Edits to a minibinder against a Methylococcaceae potassium channel family protein

The target is a potassium channel family protein from Methylococcaceae, and the sequence used here may be a single domain of it.

Target sequence: MAQYAVIGLGRFGTTLALQLVKMGHDVVGIDSDRRVIEMLSDSLTYTAIADVTDDHALRELNPIDYDAVIVAIGENMQASLICVVHLKNMGIENIWVKATTQAHHLILSRLGVSRIIHPEEEMGTRTAQALAYPMIREYMALGNRQYVVEVKVTAGLAGTALAELLECVKDDVFGILVKRREQLIPCPAAQFVIEANDTVVLAGNRTSLMKLAARFV

Starting binder, 92 residues: GPRPVPRTKSGKPPVVSLRDDNGDIPRSADDLRDLVERKLRRRYASDPDVDISVDARRDDDGRFVLDIRVNGLRLRQVYNPDTGVQKIIQLN

Predicted starting complex, target first:
């Protein structure tokens, strides 16, 4: 169990706060809008109405007492940056901040926060990939155009050895695991035979994964 | 962890503005209590069986502490007039 402060209870901040509570953590939800707090006060053990651009108000909330402070202020970049400056001046080290633009990101990275989050950009990218490549069910970006993907085996590919499946992308795409029903099979051998409804987890570069995707059509 | 709390018949949590019709926040615990109780009775007017209790005091640090009960729901609302911060604590 950890304790978190979530500042800014828009869509992202609210979802984040409620998910942390669902995971069994203590969360204080902070927003300047009373109506937001009114809607959420029975879902969180502790909420606060505060102007976090005001140093005195922010100090009243004792942000040092939390394992992390998440600044999820959406469209008001000025309020977000002022809040972060106040937190830094108080010696708060573990600050996570939502950014919506490259300019916001640039300034935050110069201030030195633990993590900068781009939820709209990240989800938009993930959604576009799911639309363009429907045979690939999940993407996780590793940076440098490398991905981990999840692919479901169709009946037409059943009975194929993993090495045969990966032949056209040999050395560029790796099988990480196979999920069969409720079982995870790690590091499958090249001779491993896939079955219908298996889920295969693969890692590789975008170009090689796209080459492989044509075989799952 | 997640804590189930009773909801009122209306489904609204018992958090109301501390500002009167002039936009001012009362400067005494008695006036705050009366204001909050009036607003809660207005909010839950559609529930003829609602049980509303509001107590208010000023603590040693000059903060206003309101203990609010609406049926089975218990909230503590702490208002600091020096910072403008309002803390809302679900007690059950």
């Amino acid at each position: 169990m950890a304790q978190y402060a979530v500042i800014g209870l828009g869509r992202f901040g609210t979802t984040l706060a409620l998910q942390l509570v669902k995971m069994g953590h203590d969360v204080v939800g902070i927003d300047s809008d009373r109506r937001v707090i009114e809607m959420l006060s029975d879902s969180l053990t502790y909420t606060a109405i505060a102007d976090v651009t005001d140093d005195h108000a922010l100090r009243e909330l004792n942000p040092i007492d939390y394992d992390a402070v998440i600044v999820a202020i959406g469209e008001n970049m000025q309020a977000s940056l002022i809040c972060v400056v106040h937190l830094k001046n108080m010696g708060i080290e573990n600050i996570w901040v939502k950014a919506t633009t490259q300019a916001h990101h640039l300034i935050l990275s110069r201030l030195g926060v633990s993590r900068i989050i781009h939820p709209e950009e990240e989800m938009g990218t993930r959604t576009a990939q799911a639309l363009a490549y429907p045979m690939i069910r999940e993407y996780m970006a590793l940076g440098n155009r490398q991905y981990v993907v999840e692919v479901k085996v169709t009946a037409g590919l059943a009975g194929t050895a993993l090495a045969e499946l990966l032949e056209c992308v040999k050395d560029d795409v790796f099988g990480i695991l196979v999920k069969r029903r409720e079982q995870l099979i790690p590091c499958p051998a090249a001779q491993f035979v896939i079955e219908a409804n298996d889920t295969v987890v693969l890692a590789g570069n975008r170009t090689s994964l796209m080459k492989l995707a044509a075989r799952f059509v | 962890g997640p804590r189930p709390v009773p909801r009122t018949k209306s489904g609204k949590p018992p958090v109301v503005s501390l500002r009167d019709d002039n936009g001012d926040i009362p400067r005494s615990a008695d006036d705050l209590r009366d204001l909050v109780e009036r607003k809660l009775r207005r909010r839950y007017a559609s529930d003829p069986d609602v049980d509303i209790s509001v107590d208010a005091r000023r603590d040693d640090d000059g903060r206003f502490v309101l203990d609010i009960r609406v049926n089975g729901l218990r909230l503590r609302q702490v208002y600091n007039p020096d910072t403008g911060v309002q803390k809302i604590i679900q007690l059950n």

The site centres on a target strand running from Y46 to A50. It is flanked by helical stretches, one carrying R34, E38 and D42 and the other H56, A57, E60 and L61. The binder's fourth strand pairs with the target through backbone hydrogen bonds, from binder Q86, I88 and Q90 to target I49, T47 and T45 respectively.

All structures and outcomes here are computed, and none has been tested in the laboratory. Each step edits the parent, meaning the best design so far, and is compared with it.

Step 1. What does T83S+V85R+I88F do, in the binder's fourth strand and the loop before it?

Prediction: The design ranks far worse, and the parent stays. In the parent, T83 rests on target H56, V85 on target A50, A57 and E60, and I88 on target I49. The variant cannot be placed reliably on the target. Arginine may be too long for the valine's space, but the combination singles out no edit.

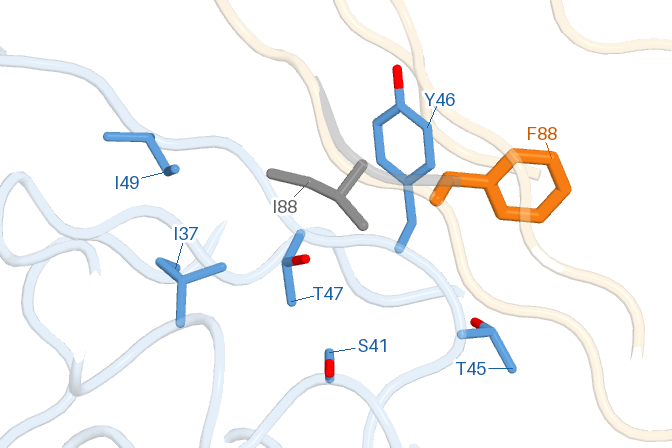
I88F is shown with the old side chain in gray, the new one in orange, and target residues including I37, T47 and I49 in blue. Each close-up shows one of several predicted models, with close polar atoms joined by dashes; the text goes by what most predictions agree on, which may be fewer bonds.

Step 2. How does K87I, in the fourth strand, fare?

Prediction: The modelled interaction gets much stronger, and this design becomes the parent. The lysine lies against target Y46 and E60, forming a salt bridge with E60 and a hydrogen bond to its backbone. Isoleucine gives these up and only grazes target T47, A48 and L61, so the contacts do not explain the gain. Its branched side chain may help by favoring a strand conformation.

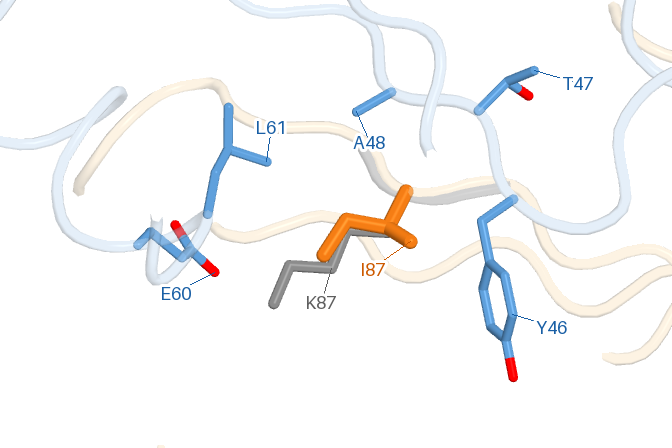
K87I is shown with target Y46, T47, A48, E60 and L61.

Step 3. What follows from V15K, in a loop early in the binder?

Prediction: The variant comes out far behind. V15 sits against target E38, and although lysine could in principle pair with that glutamate, no dependable binding arrangement emerges. A compact side chain may fit here better than a long, charged one.

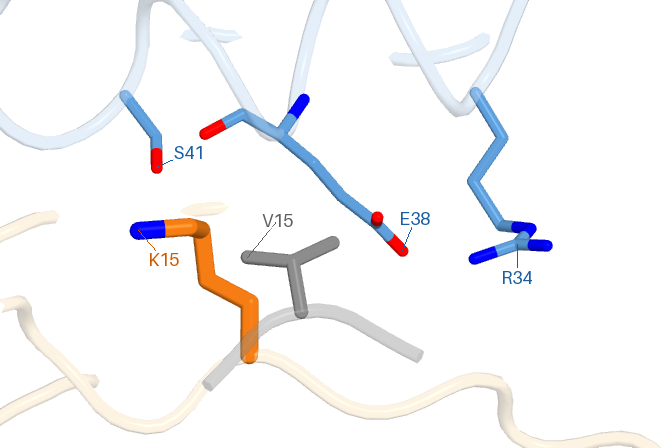
V15K is shown with target R34, E38 and S41.

Step 4. How does P13H+S17Q+I88V, in that loop and the fourth strand, compare?

Prediction: It is far inferior by the score. P13 rests on target E38, whereas histidine only brushes E38 and S41. Q17 keeps the serine's contact with target R34. V88 retains the hydrogen bonding to target T47 but, being shorter, no longer packs against target I49. Thinner packing at either 13 or 88 could account for the drop.

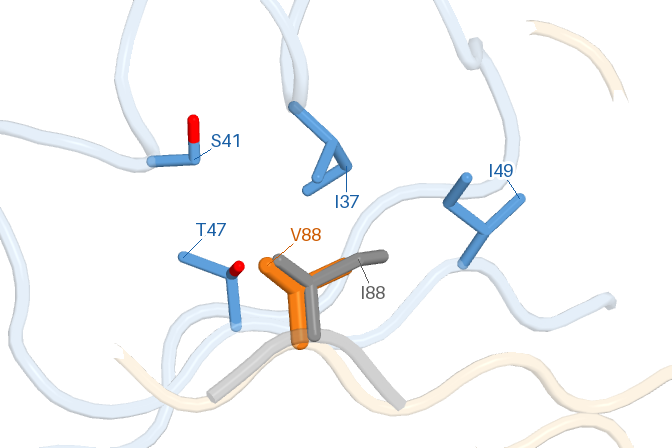
I88V is shown with target I37, S41, T47 and I49.

Step 5. What is the effect of R63F, in the binder's second strand?

Prediction: The design is much less likely to bind, by the model. R63 forms a salt bridge with target E60, which uncharged phenylalanine cannot do. The variant's placement is uncertain, and loss of that charge pair is a plausible cause.

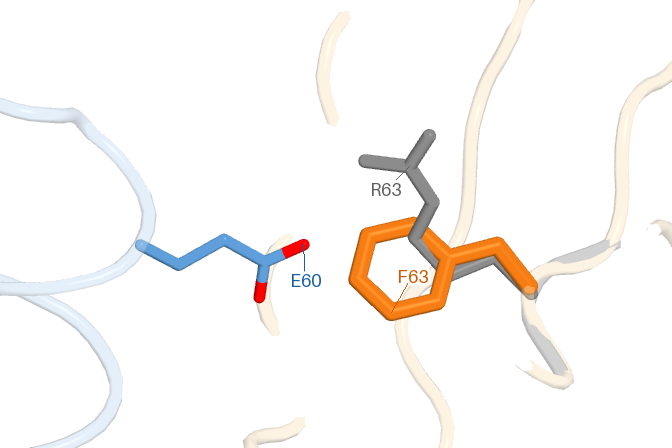
R63F is shown near target E60, with the variant laid onto the parent's pose.

Step 6. What happens with V85S, in the fourth strand?

Prediction: The modelled interaction gets much weaker. Valine nestles against target A50, A57 and E60, while the serine variant has no well-defined position on the target. Serine is smaller and polar, and probably covers the methyl groups of those alanines poorly.

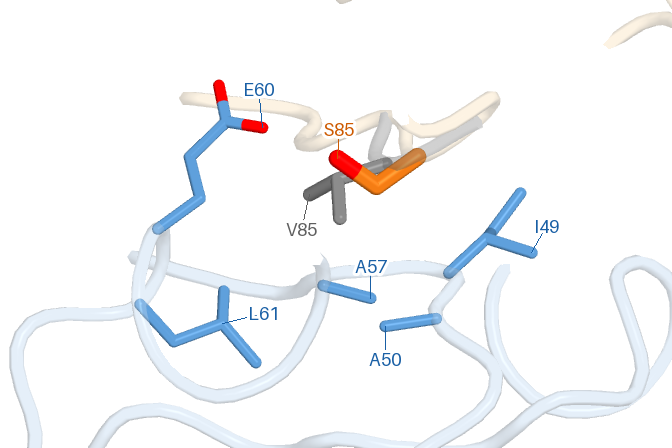
V85S is overlaid on the parent's pose, with target residues including A50, A57 and E60.

Step 7. Where does V85N place the design?

Prediction: It ranks far below the parent. Again no trustworthy complex replaces the valine's packing on target A50, A57 and E60. Asparagine is larger than serine but still polar, which suggests that restoring volume is not enough.

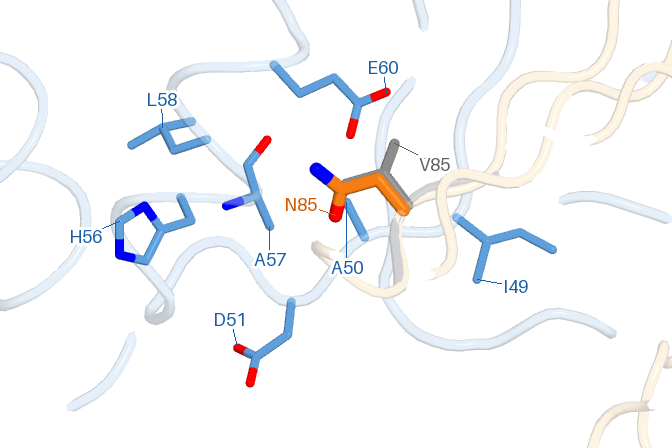
V85N is overlaid on the parent's pose, with target residues including A50, H56, A57 and E60.

Step 8. What comes of V85H+I87F+Q90D, all in the fourth strand?

Prediction: The combination falls far behind. In the parent, V85 meets the target's alanines, I87 makes only light contact, and Q90 lies against target D42. The variant's contacts cannot be read with confidence. Histidine may crowd the alanines and aspartate may repel D42, though neither effect is isolated.

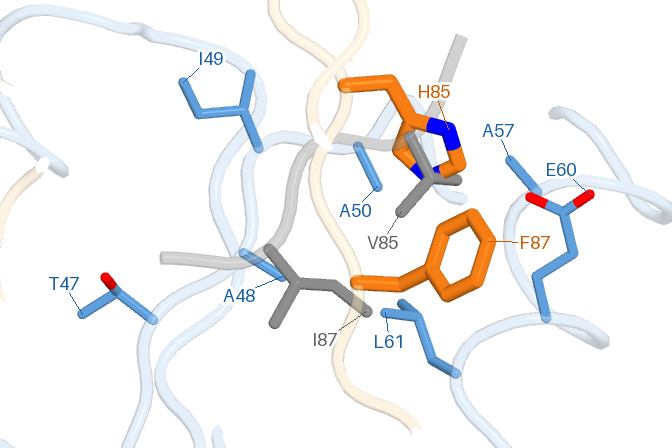
V85H+I87F is shown with target residues including A48, A50, A57, E60 and L61.

Step 9. How does V15I+Q77Y+I88M fare?

Prediction: By the score, it is much inferior. I15 keeps the contact with target E38 and adds S41, M88 holds on to target T47 and I49, and position 77 in the third strand has no lasting contact before or after. Elsewhere, binder I87 gains packing on target L61, but binder R43 leaves target R34 and loses its salt bridge with E38, and binder T83 loses a hydrogen bond to target E60. These indirect losses may outweigh the added packing.

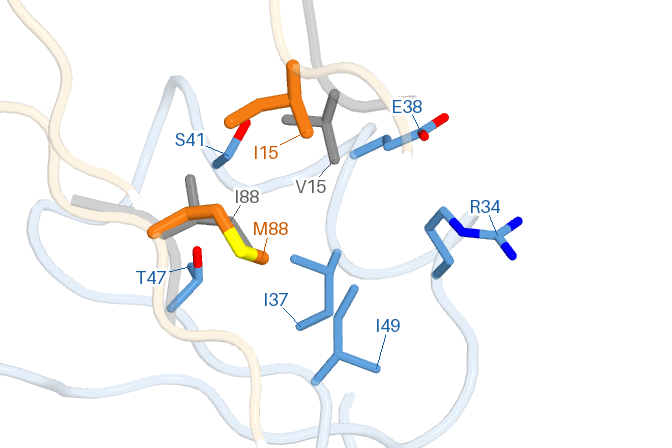
V15I+I88M is shown with target R34, I37, E38, S41, T47 and I49.

Step 10. What does R43F+I87L+I88F do, in the binder's first helix and fourth strand?

Prediction: The design ranks worse. R43 pairs with target E38 while lying near the like-charged target R34, and phenylalanine makes no steady contact in its place. L87 still only skims the target, while F88 reaches target I37 as well as I49. Binder K12 gains contact with target D42, and binder P13 leaves target E38. The lost salt bridge may contribute, but the edits cannot be separated.

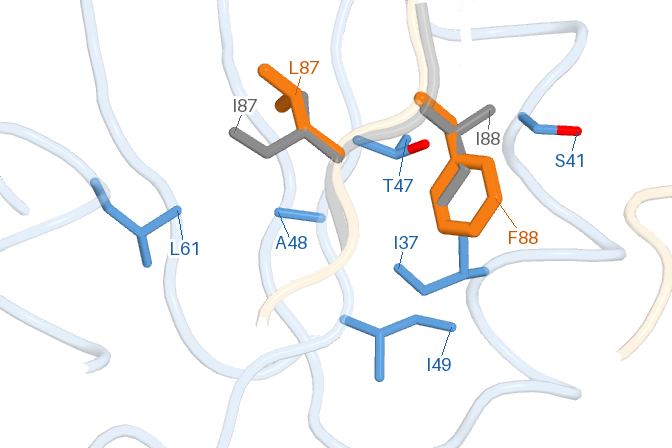
I87L+I88F is shown with target I37, S41, T47, A48, I49 and L61.

Step 11. What follows from Q86Y, in the fourth strand?

Prediction: Binding becomes much less likely, by the model. Tyrosine keeps the glutamine's backbone hydrogen bond and packing with target I49. Binder I87 gains contact with target L61, and binder R43 is no longer close to target R34. None of this looks harmful, so the contacts leave the result unexplained.

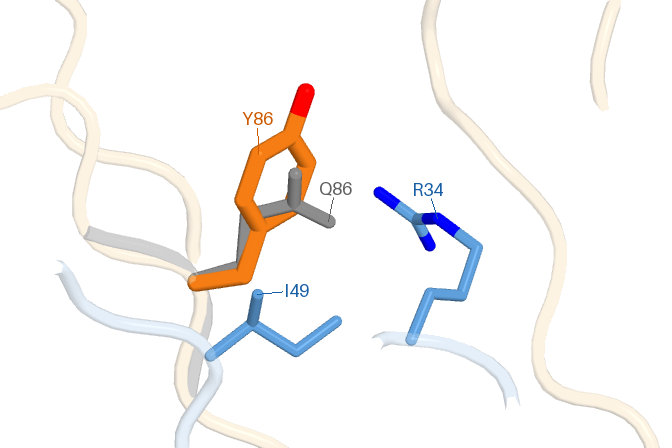
Q86Y is shown with target R34 and I49.

Step 12. How does V16L+N80T+Q90G, spread over a loop and the third and fourth strands, compare?

Prediction: It comes out far behind. Position 16 still grazes target R34, and T80 keeps the hydrogen bond to target E60. G90 loses both the packing on target D42 and the backbone bond to target T45, and merely brushes S41. Binder V15 gains a backbone hydrogen bond to target R34, while binder P13 and R43 lose target E38. Flexible glycine may fray the strand's end, although it is not tested alone.

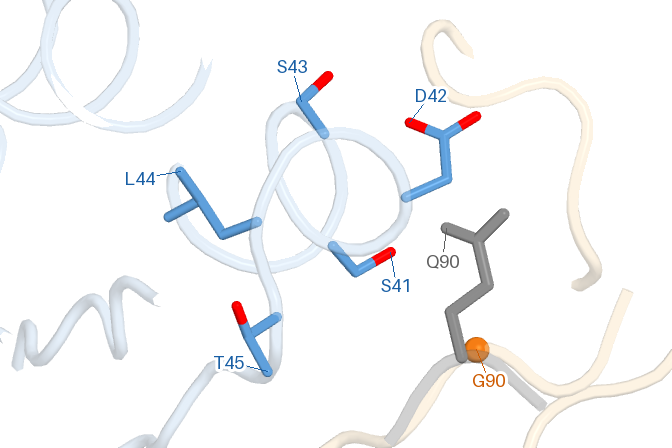
Q90G is shown with target S41, D42, S43, L44 and T45.

Step 13. What is the effect of V85K?

Prediction: The modelled interaction weakens sharply. The valine's fit against target A50, A57 and E60 gives way to an uncertain placement, despite the acidic neighbour available to lysine. Together with serine and asparagine, this suggests that the spot suits a compact, nonpolar side chain.

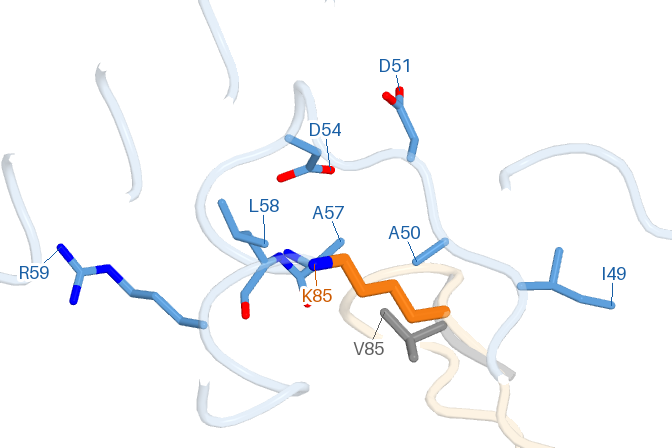
V85K is overlaid on the parent's pose, with target residues including A50, D51, D54 and A57.

Step 14. What happens with Q86H+I87S+I88V, at consecutive positions in the fourth strand?

Prediction: The variant ranks far worse. In the parent this stretch pairs with target I49 and T47, with Q86 and I88 both leaning on I49. No reliable complex is found after the edits. Less nonpolar surface and a less stable strand are both possible reasons.

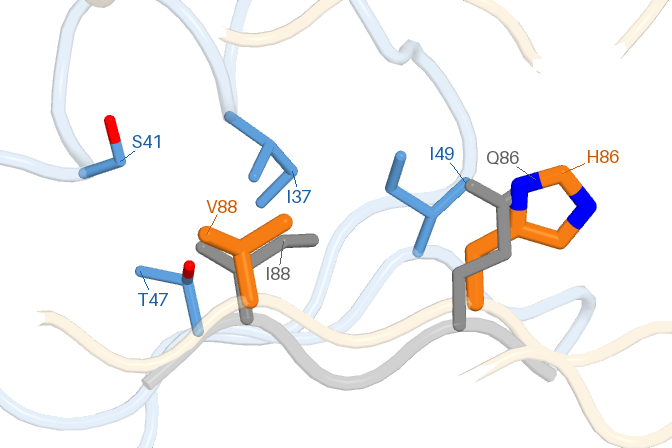
Q86H+I88V is overlaid on the parent's pose, with target I37, S41, T47 and I49.

Step 15. Where does V15R+T83I+Q90F place the design?

Prediction: It is far inferior to the parent by the score. The loop residues V15 and T83 touch target E38 and H56 respectively, and Q90 touches target D42. T83 also hydrogen-bonds to target E60, which an isoleucine side chain cannot do. That loss or the added bulk may matter, but the variant's placement is too uncertain to tell.

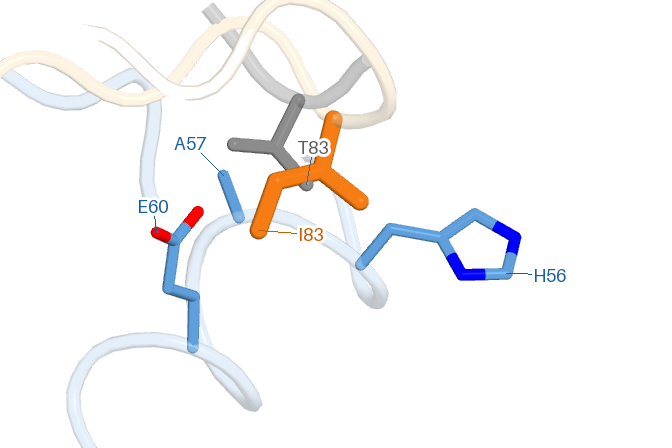
T83I is overlaid on the parent's pose, with target H56, A57 and E60.

Step 16. How does R63N fare?

Prediction: The model finds it much less likely to bind. Asparagine is polar but short and neutral, so it cannot reproduce the salt bridge to target E60, and the binder finds no convincing position. With phenylalanine faring similarly, arginine's charge and reach appear to be what counts.

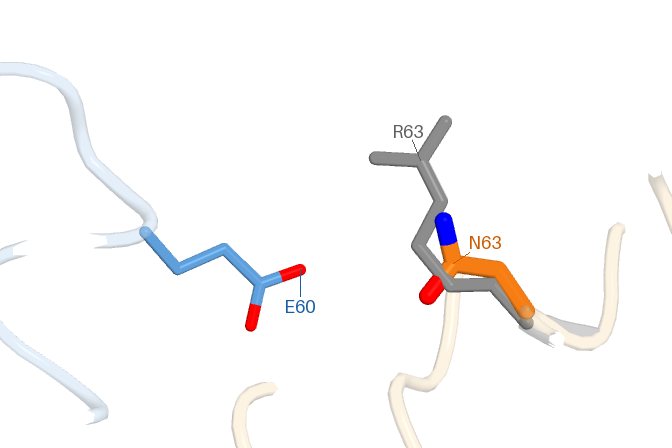
R63N is overlaid on the parent's pose, with target E60.

Step 17. What does V5R do, in the loop near the binder's N terminus?

Prediction: The design ranks better and becomes the parent, now carrying V5R+K87I. Neither valine nor arginine makes a lasting contact with the target, and binder P13 loses its packing on target E38. The contacts do not account for the gain, though long-range attraction to the acidic site is conceivable.

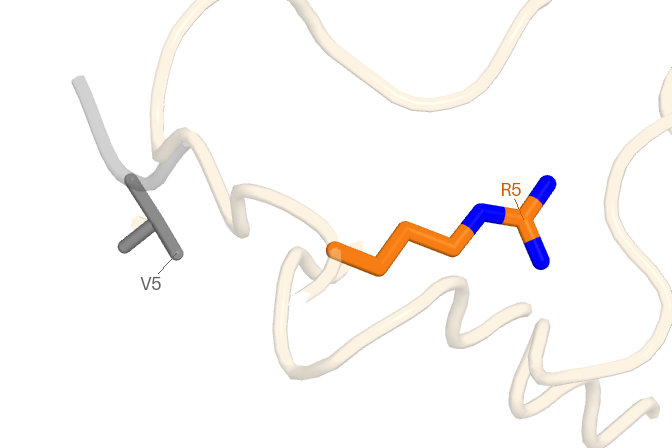
V5R is shown with the old binder laid onto the new pose and no target residue near enough to draw.

Step 18. What comes of G84D+Q86E+I87K, in the fourth strand?

Prediction: The combination comes out ahead and is kept. D84, like the glycine, only grazes target I49. E86 preserves the backbone bond and packing with I49 and adds a salt bridge to target R34. I87 rests on target Y46 in this parent, and the restored lysine keeps that contact while packing on target E60 and hydrogen-bonding to its backbone. Binder T83 trades its contact with target A57 and its hydrogen bond to E60 for packing on E60. The new salt bridge is a plausible contributor, but no variant isolates it. Given step 2, the better residue at 87 may depend on its neighbours.

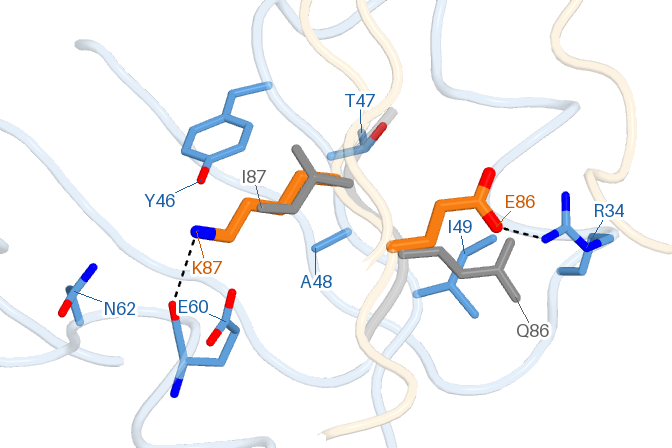
Q86E+I87K is shown with target residues including R34, Y46, I49 and E60.

The best design overall is that of step 18, which ranks far better than the start in the prediction. It differs from the start by V5R+G84D+Q86E, since position 87 is lysine again.

Final binder: GPRPRPRTKSGKPPVVSLRDDNGDIPRSADDLRDLVERKLRRRYASDPDVDISVDARRDDDGRFVLDIRVNGLRLRQVYNPDTDVEKIIQLN

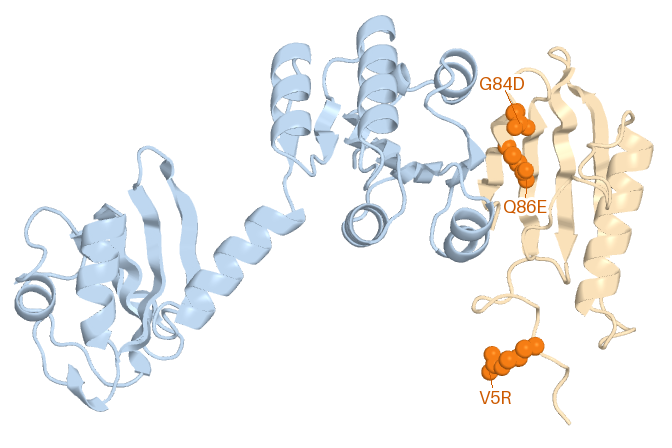
The whole final complex is shown with the target in pale blue, the binder in pale orange, and the side chains that differ from the start as orange spheres.

The predictions favor a binder whose strand pairs with target I49, T47 and T45 through positions 86, 88 and 90. The clearest side-chain preferences are a compact, nonpolar valine at binder 85 against target A50 and A57, arginine at 63 to pair with target E60, and valine over lysine at 15 beside target E38. Isoleucine at 88, glutamine at 90 and threonine at 83 also stay, although their replacements are tested only in combinations.

The best-ranked design also has glutamate at binder 86 facing target R34, introduced together with aspartate at 84 and lysine at 87, and arginine at 5 outside the contact surface. Position 87 can hold isoleucine or lysine, depending on context. The predictions argue against polar or charged residues at 85, neutral ones at 63 and tyrosine at 86, and more tentatively against glycine at 90. An acidic target residue nearby is not in itself a reason to put lysine where a valine already fits.